Mutating a minibinder against an HK97 gp10 family phage protein

The target is an HK97 gp10 family phage protein from Bacillota.

Target sequence: MASKVFRTPVELKNYIQVLCDKAIKATVEEAKKQLTKCIDEQYYKDPEFYPNVYERTEAFLNSATGQLLSNNSAEIYIDVEGMHYKNNFNAMQVVTWASNSQHGANYYQTSTPDFWSTYIEWCNENLIELLKINLRKVGLKIK

Starting binder, 91 residues: MSRRDRDRDRDRDRRRRQTYFIRVPIDPDDDDDEFDASDEDEAVSEENLDDFLEAYRERYGGHGLELKLQIRSSMDGDRLKLRIDIAIEEV

Structure prediction before any mutation:
Amino acid sequence: MASKVFRTPVELKNYIQVLCDKAIKATVEEAKKQLTKCIDEQYYKDPEFYPNVYERTEAFLNSATGQLLSNNSAEIYIDVEGMHYKNNFNAMQVVTWASNSQHGANYYQTSTPDFWSTYIEWCNENLIELLKINLRKVGLKIK
Amino acid sequence: MSRRDRDRDRDRDRRRRQTYFIRVPIDPDDDDDEFDASDEDEAVSEENLDDFLEAYRERYGGHGLELKLQIRSSMDGDRLKLRIDIAIEEV
């Protein structure tokens, strides 16, 4: 952003909105990487993993998606529309099973904590501070 | 994050929402000739923003804007989603 002279509170508020968008963008990239990490560690690398009812692909590992929205908003989600399994197996069902650690043989629920609860715990512990760090990096004085 | 603690006991099956308020000291009664828009290269830079905000606040003695950070998750229906919102609000 080029330097600007601000003459009204509206102009300053608009500039702060631009800074917030930059901070959200950086935060989304980091939070998306963490979601992928949780999928990898809690699903793919689960030692009790045994997918005998469908054929596992890397589609789920690559499904974590971040989307910037208007007005300083963003979403991070599992994009099932790009997940394709043989024999038209339902991608959303695979994600649902994984969110309950039901990826052992014959849908056995493994003892490994599921990827989504693990991710939400990380978010509860880290996401606000990460957002604050990124807000500070763009020049906002955040306590 | 005053609402964070009340959700911890049921975190497996519950939507989670965290709200945080970040105060950005802005004074809405600013003087028009405090900044010159005729030279954008020398107006406000990343190095000057903190000094500007401090002078702005001291001139007018108040809080003009607050950042409201909101994080929400959803496990209902057919989508697992985390949502991040920043609202810039007057105080």

All structures and binding changes here are computed predictions, not measurements.

Q: The first mutant changes the binder's D to W at position 36 and I to T at 86. D36 has no steady contact, while I86 packs against target C20, I24 and L131. Is it predicted to bind worse?

A: Yes, worse, with no reliable pose. Small, polar threonine may suit that greasy patch poorly, though the tryptophan could also be responsible.

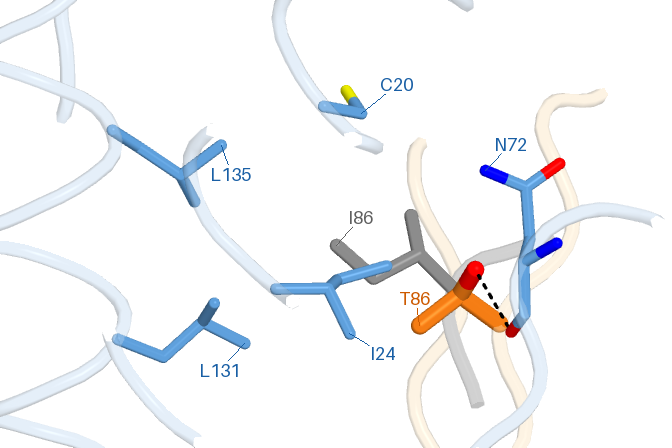
I to T at 86 near target C20, I24 and L131, with the old side chain gray, the new one orange and target residues blue. Dashes in these pictures mark polar contacts in a single prediction; only those that persist from model to model count as bonds in the text.

Q: Next come A to M at 43, which grazes target S3 to V5, and L to H at 69, which rests on target L131 and L135. Do they sacrifice predicted strength?

A: Yes, and the binder's placement becomes uncertain. One possible cause is a polar ring facing the target's leucines.

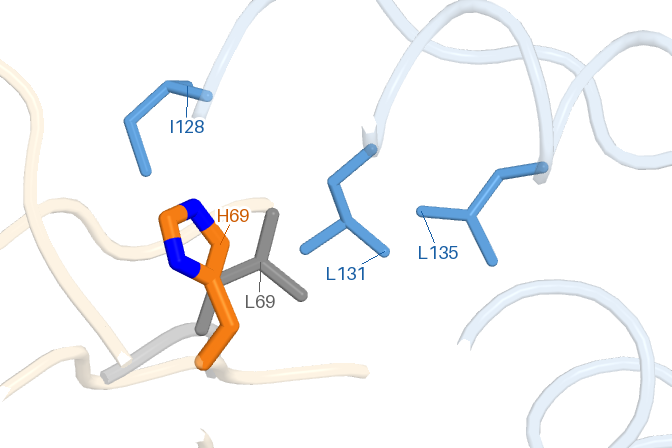
L to H at 69 near target I128, L131 and L135.

Q: L67 touches target C20 and L135, and K81 forms a salt bridge with target E75. Do L to I at 67 and K to M at 81 hurt modelled binding?

A: Yes, they hurt. Isoleucine branches closer to the backbone and methionine has no charge, but without a dependable pose the cause stays open.

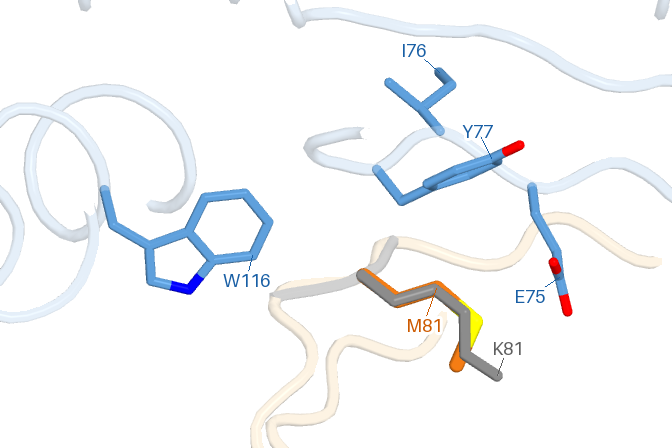
K to M at 81 near target E75 and Y77.

Q: I71 sits against target L127 and I128, and R83 pairs with target E75. With I to K at 71 and R to Y at 83, is predicted binding stronger or weaker?

A: Weaker, and no convincing complex emerges. Putting a charge against hydrocarbon and removing a salt bridge could each be costly.

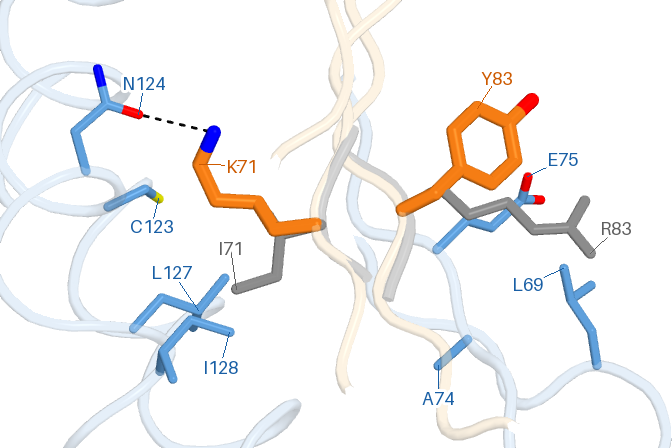
I to K at 71 and R to Y at 83, near target E75, L127 and I128.

Q: This mutant has M to A at 1, which lacks steady contact, and L to F at 69, facing target L131 and L135. Is it expected to bind worse?

A: No, about equally, so the starting design remains the incumbent. F69 keeps both leucines and adds target I128, while binder L82 loses target C123. The site seems to accept a larger hydrophobic group.

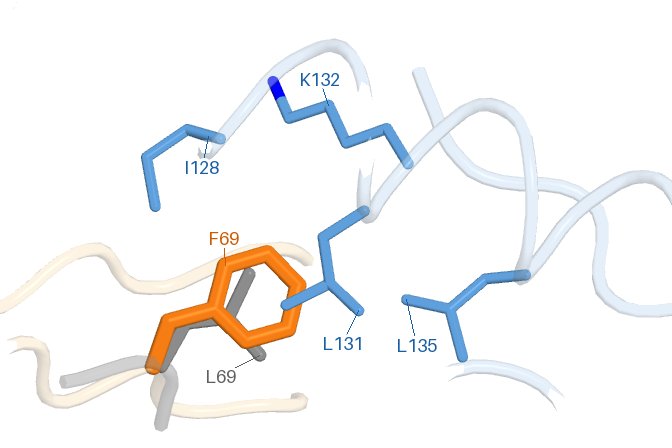
L to F at 69 near target I128, L131 and L135.

Q: Take L to E at 69, on the same leucines, with I to A at 84, which packs on target L127 and bonds to the backbone of target A74. Is computed strength sacrificed?

A: Yes, and no trustworthy pose is found. Histidine, phenylalanine and glutamate together suggest that 69 needs a nonpolar residue, though trimming I84 may matter too.

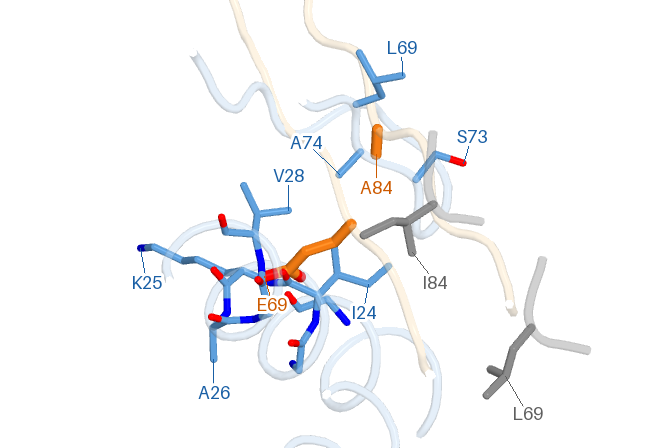
I to A at 84 and L to E at 69, overlaid on the earlier pose near target I24, S73 and A74.

Q: K81 contacts target E75 and Y77, and D85 hydrogen-bonds to target S73. Do K to S at 81 and D to R at 85 hurt predicted binding?

A: No, they help, and this mutant becomes the incumbent. S81 trades the salt bridge for a hydrogen bond to target E75, R85 lies against target S73, and binder I86 gains target L135. The strand may settle more snugly, and position 81 apparently needs no charge.

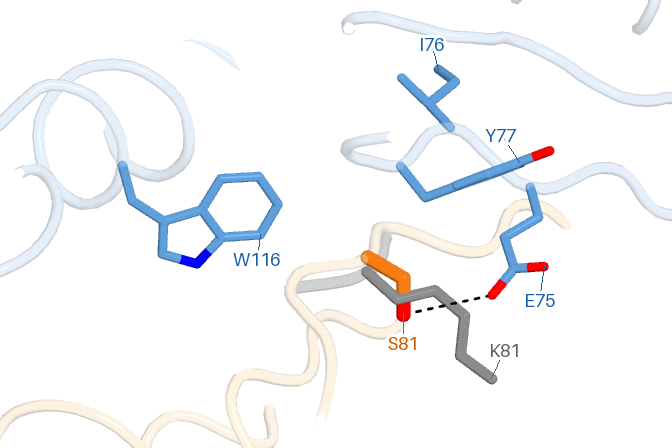
K to S at 81 near target E75 and Y77.

Q: Loop residue D30 touches target K143, and E90 has no steady partner. With D to N at 30 and E to Q at 90, is modelled binding stronger or weaker?

A: Weaker. The pose shifts, neither amide holds a contact, and binder F52 leaves target F6. The acids may help by attracting the target's lysines.

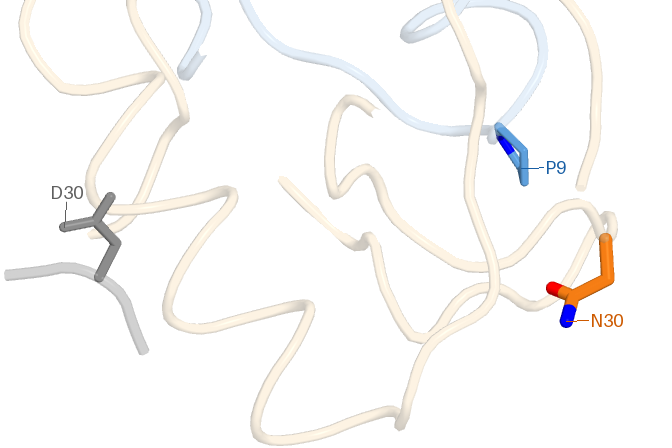
D to N at 30 with target P9, the old binder overlaid on the new pose.

Q: I22 packs against target I128, and F52 against target K4, F6 and L12. With I to S at 22 and F to A at 52, is binding predicted to be worse?

A: No, better, making this the new incumbent. S22 still touches target I128, and A52 target F6. Binder V24 and L69 now reach target K132, and binder D27 forms a backbone bond with target K141. Less bulk may let the surfaces fit together, though neither mutation is tested alone.

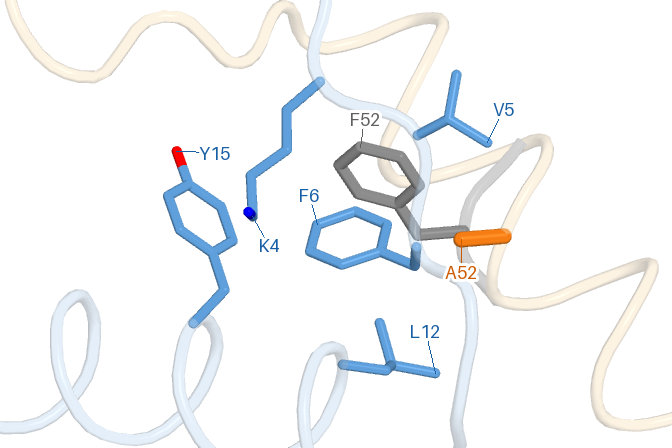
F to A at 52 near target K4, F6 and L12.

Q: Binder S73 touches target I120, and S81 bonds to target E75. Do S to W at 73 and S to N at 81 cost predicted strength?

A: No, strength is preserved, and the incumbent stays. In a different pose, W73 spreads along the target helix from I120 to I128, while N81 only brushes target E75. Gain and loss may cancel.

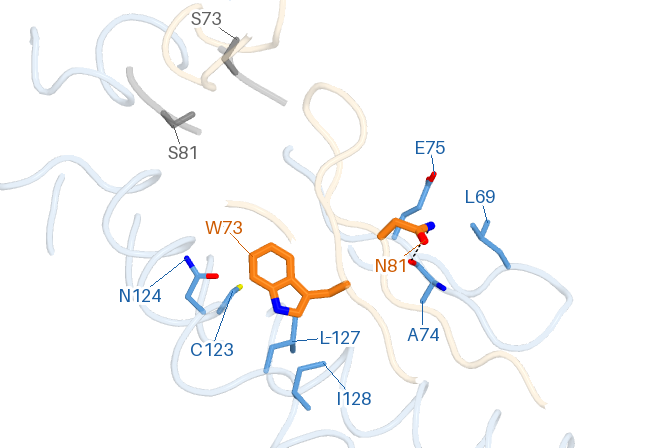
S to W at 73 and S to N at 81 near target E75, N124 and L127, the old binder overlaid on the new pose.

Q: I26 lies on target I16 and L140, while D36 has no lasting contact. Do I to L at 26 and D to H at 36 hurt computed binding?

A: No, it is essentially unchanged, and neither is kept. L26 has the same partners, as suits a similar hydrophobic residue, and H36 reaches target K137 without evident benefit.

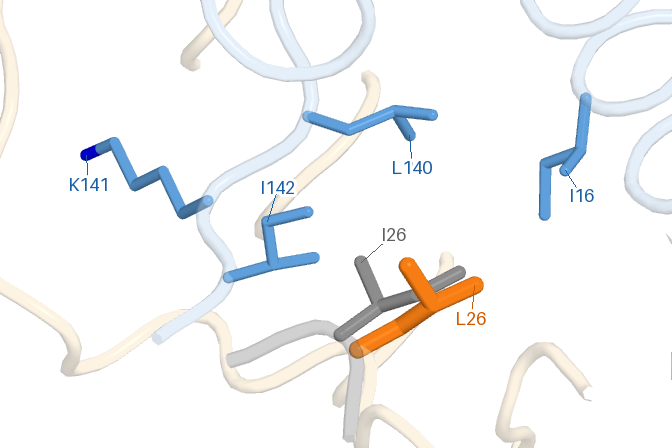
I to L at 26 near target I16 and L140.

Q: Y20 skims target N124, and D39 has no steady partner. With Y to V at 20 and D to S at 39, is predicted binding stronger or weaker?

A: Neither, about equal, so the incumbent holds. V20 packs against target N124, S39 stays free, and binder S81 loses its hydrogen bond. The ring at 20 looks dispensable.

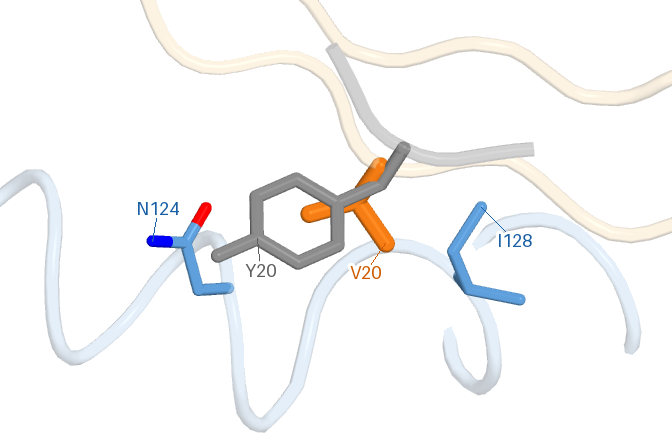
Y to V at 20 near target N124 and I128.

Q: Q18 hydrogen-bonds to target N124. Is a mutant with Q to S at 18, plus D to E at the unengaged position 39, expected to bind worse?

A: No, about equally, and it is set aside. Neither new residue holds a contact. The lost bond may be worth little because water can replace it.

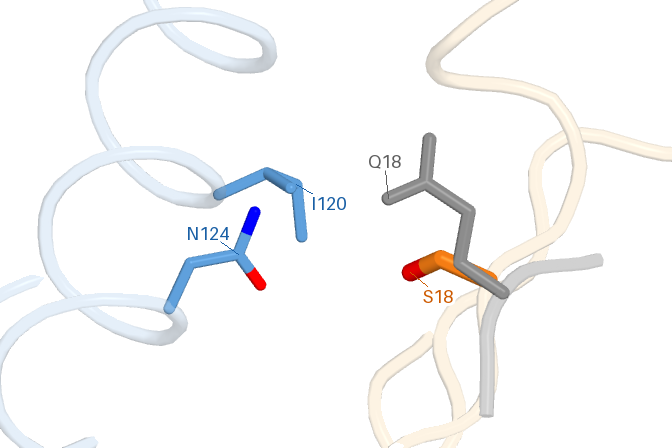
Q to S at 18 near target I120 and N124.

Q: D to S at the free position 39 returns, alongside V to E at 44, where valine grazes target Y15. Do they sacrifice modelled strength?

A: No, strength improves, and this mutant takes over as incumbent. E44 meets target S3, binder D41 gains target M1 and A2, and binder E34 gains target R136. S39 still touches nothing steadily and appeared in a neutral mutant, so E44 is the likelier contributor, perhaps suiting the target's polar N-terminal stretch.

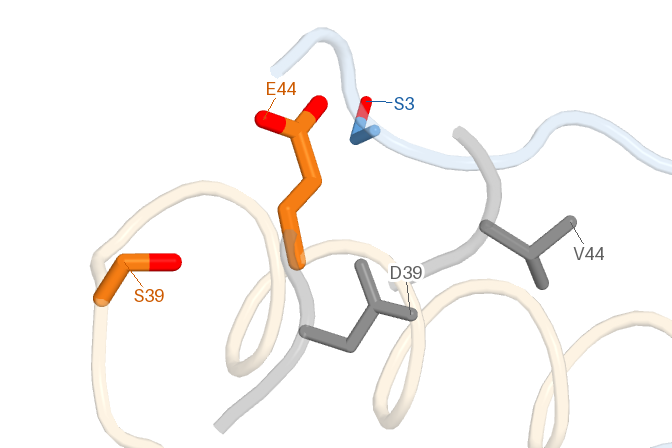
V to E at 44 and D to S at 39 with target S3, the old binder overlaid on the new pose.

Q: D41 bonds to the backbone of target M1 and touches target A2 and S3, while I71 packs on target L127 and I128. Do D to M at 41 and I to Y at 71 hurt predicted binding?

A: Yes, they hurt. Y71 adds hydrogen bonds to target C123 and N124, but M41 leaves the N-terminus for target Y15, and binder S22, E34 and E46 lose contacts. Those losses probably outweigh the new bonds.

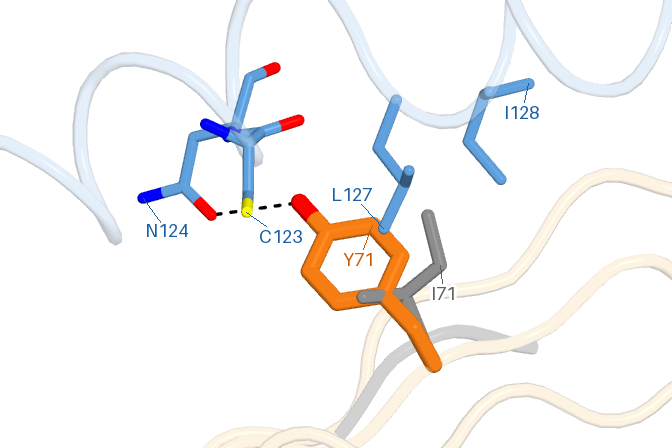
I to Y at 71 near target C123, N124, L127 and I128.

Q: P28 lightly touches target K141, and binder S73 rests on target I120. With P to S at 28 and S to T at 73, is computed binding stronger or weaker?

A: Weaker. Both keep their partners, but binder E34 loses target R136, and binder F35 loses target V138 and G139. Without proline's stiffness the loop may loosen, although threonine cannot be ruled out.

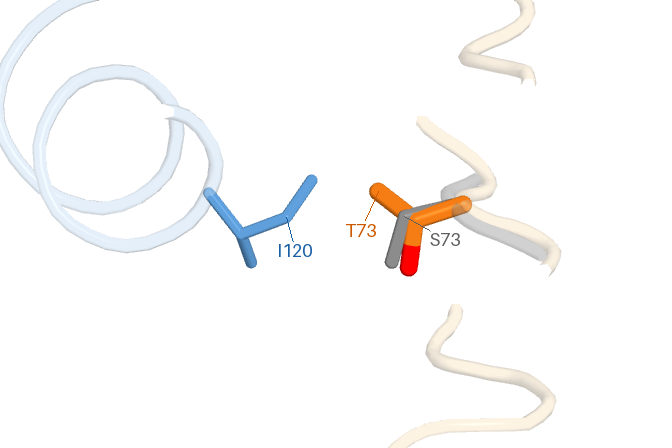
S to T at 73 near target I120.

The best design is therefore the last incumbent, predicted to bind far better than the start, with a confidently modelled interface. It carries I to S at 22, D to S at 39, V to E at 44, F to A at 52, K to S at 81 and D to R at 85.

Final binder: MSRRDRDRDRDRDRRRRQTYFSRVPIDPDDDDDEFDASSEDEAESEENLDDALEAYRERYGGHGLELKLQIRSSMDGDRLSLRIRIAIEEV

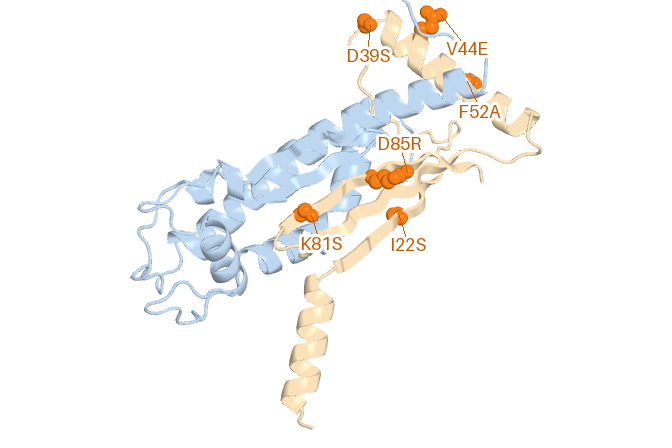
The final complex, with the target pale blue, the binder pale orange and mutated side chains as orange spheres.

The predictions favor a binder strand whose backbone at 82, 84 and 86 pairs with target I76, A74 and N72. They favor hydrophobic binder residues at 67, 69, 71, 82, 84 and 86, covering target C20, I24, L127, I128, L131 and L135, with isoleucine or leucine at 26 against target I16 and L140.

Around that core, they favor small residues at binder 22 and 52, serine at 81 with arginine at 85, and acids at 41 and 44 beside the target's N-terminus. Binder D30 and E90 end up paired with target K143 and K13. Positions 18 and 20 look forgiving.

Since the mutations came in pairs, the cautions are inferences: avoid polar or charged side chains in the hydrophobic core, neutralizing those acids, or replacing P28. Added contacts alone are no guarantee of better predicted binding.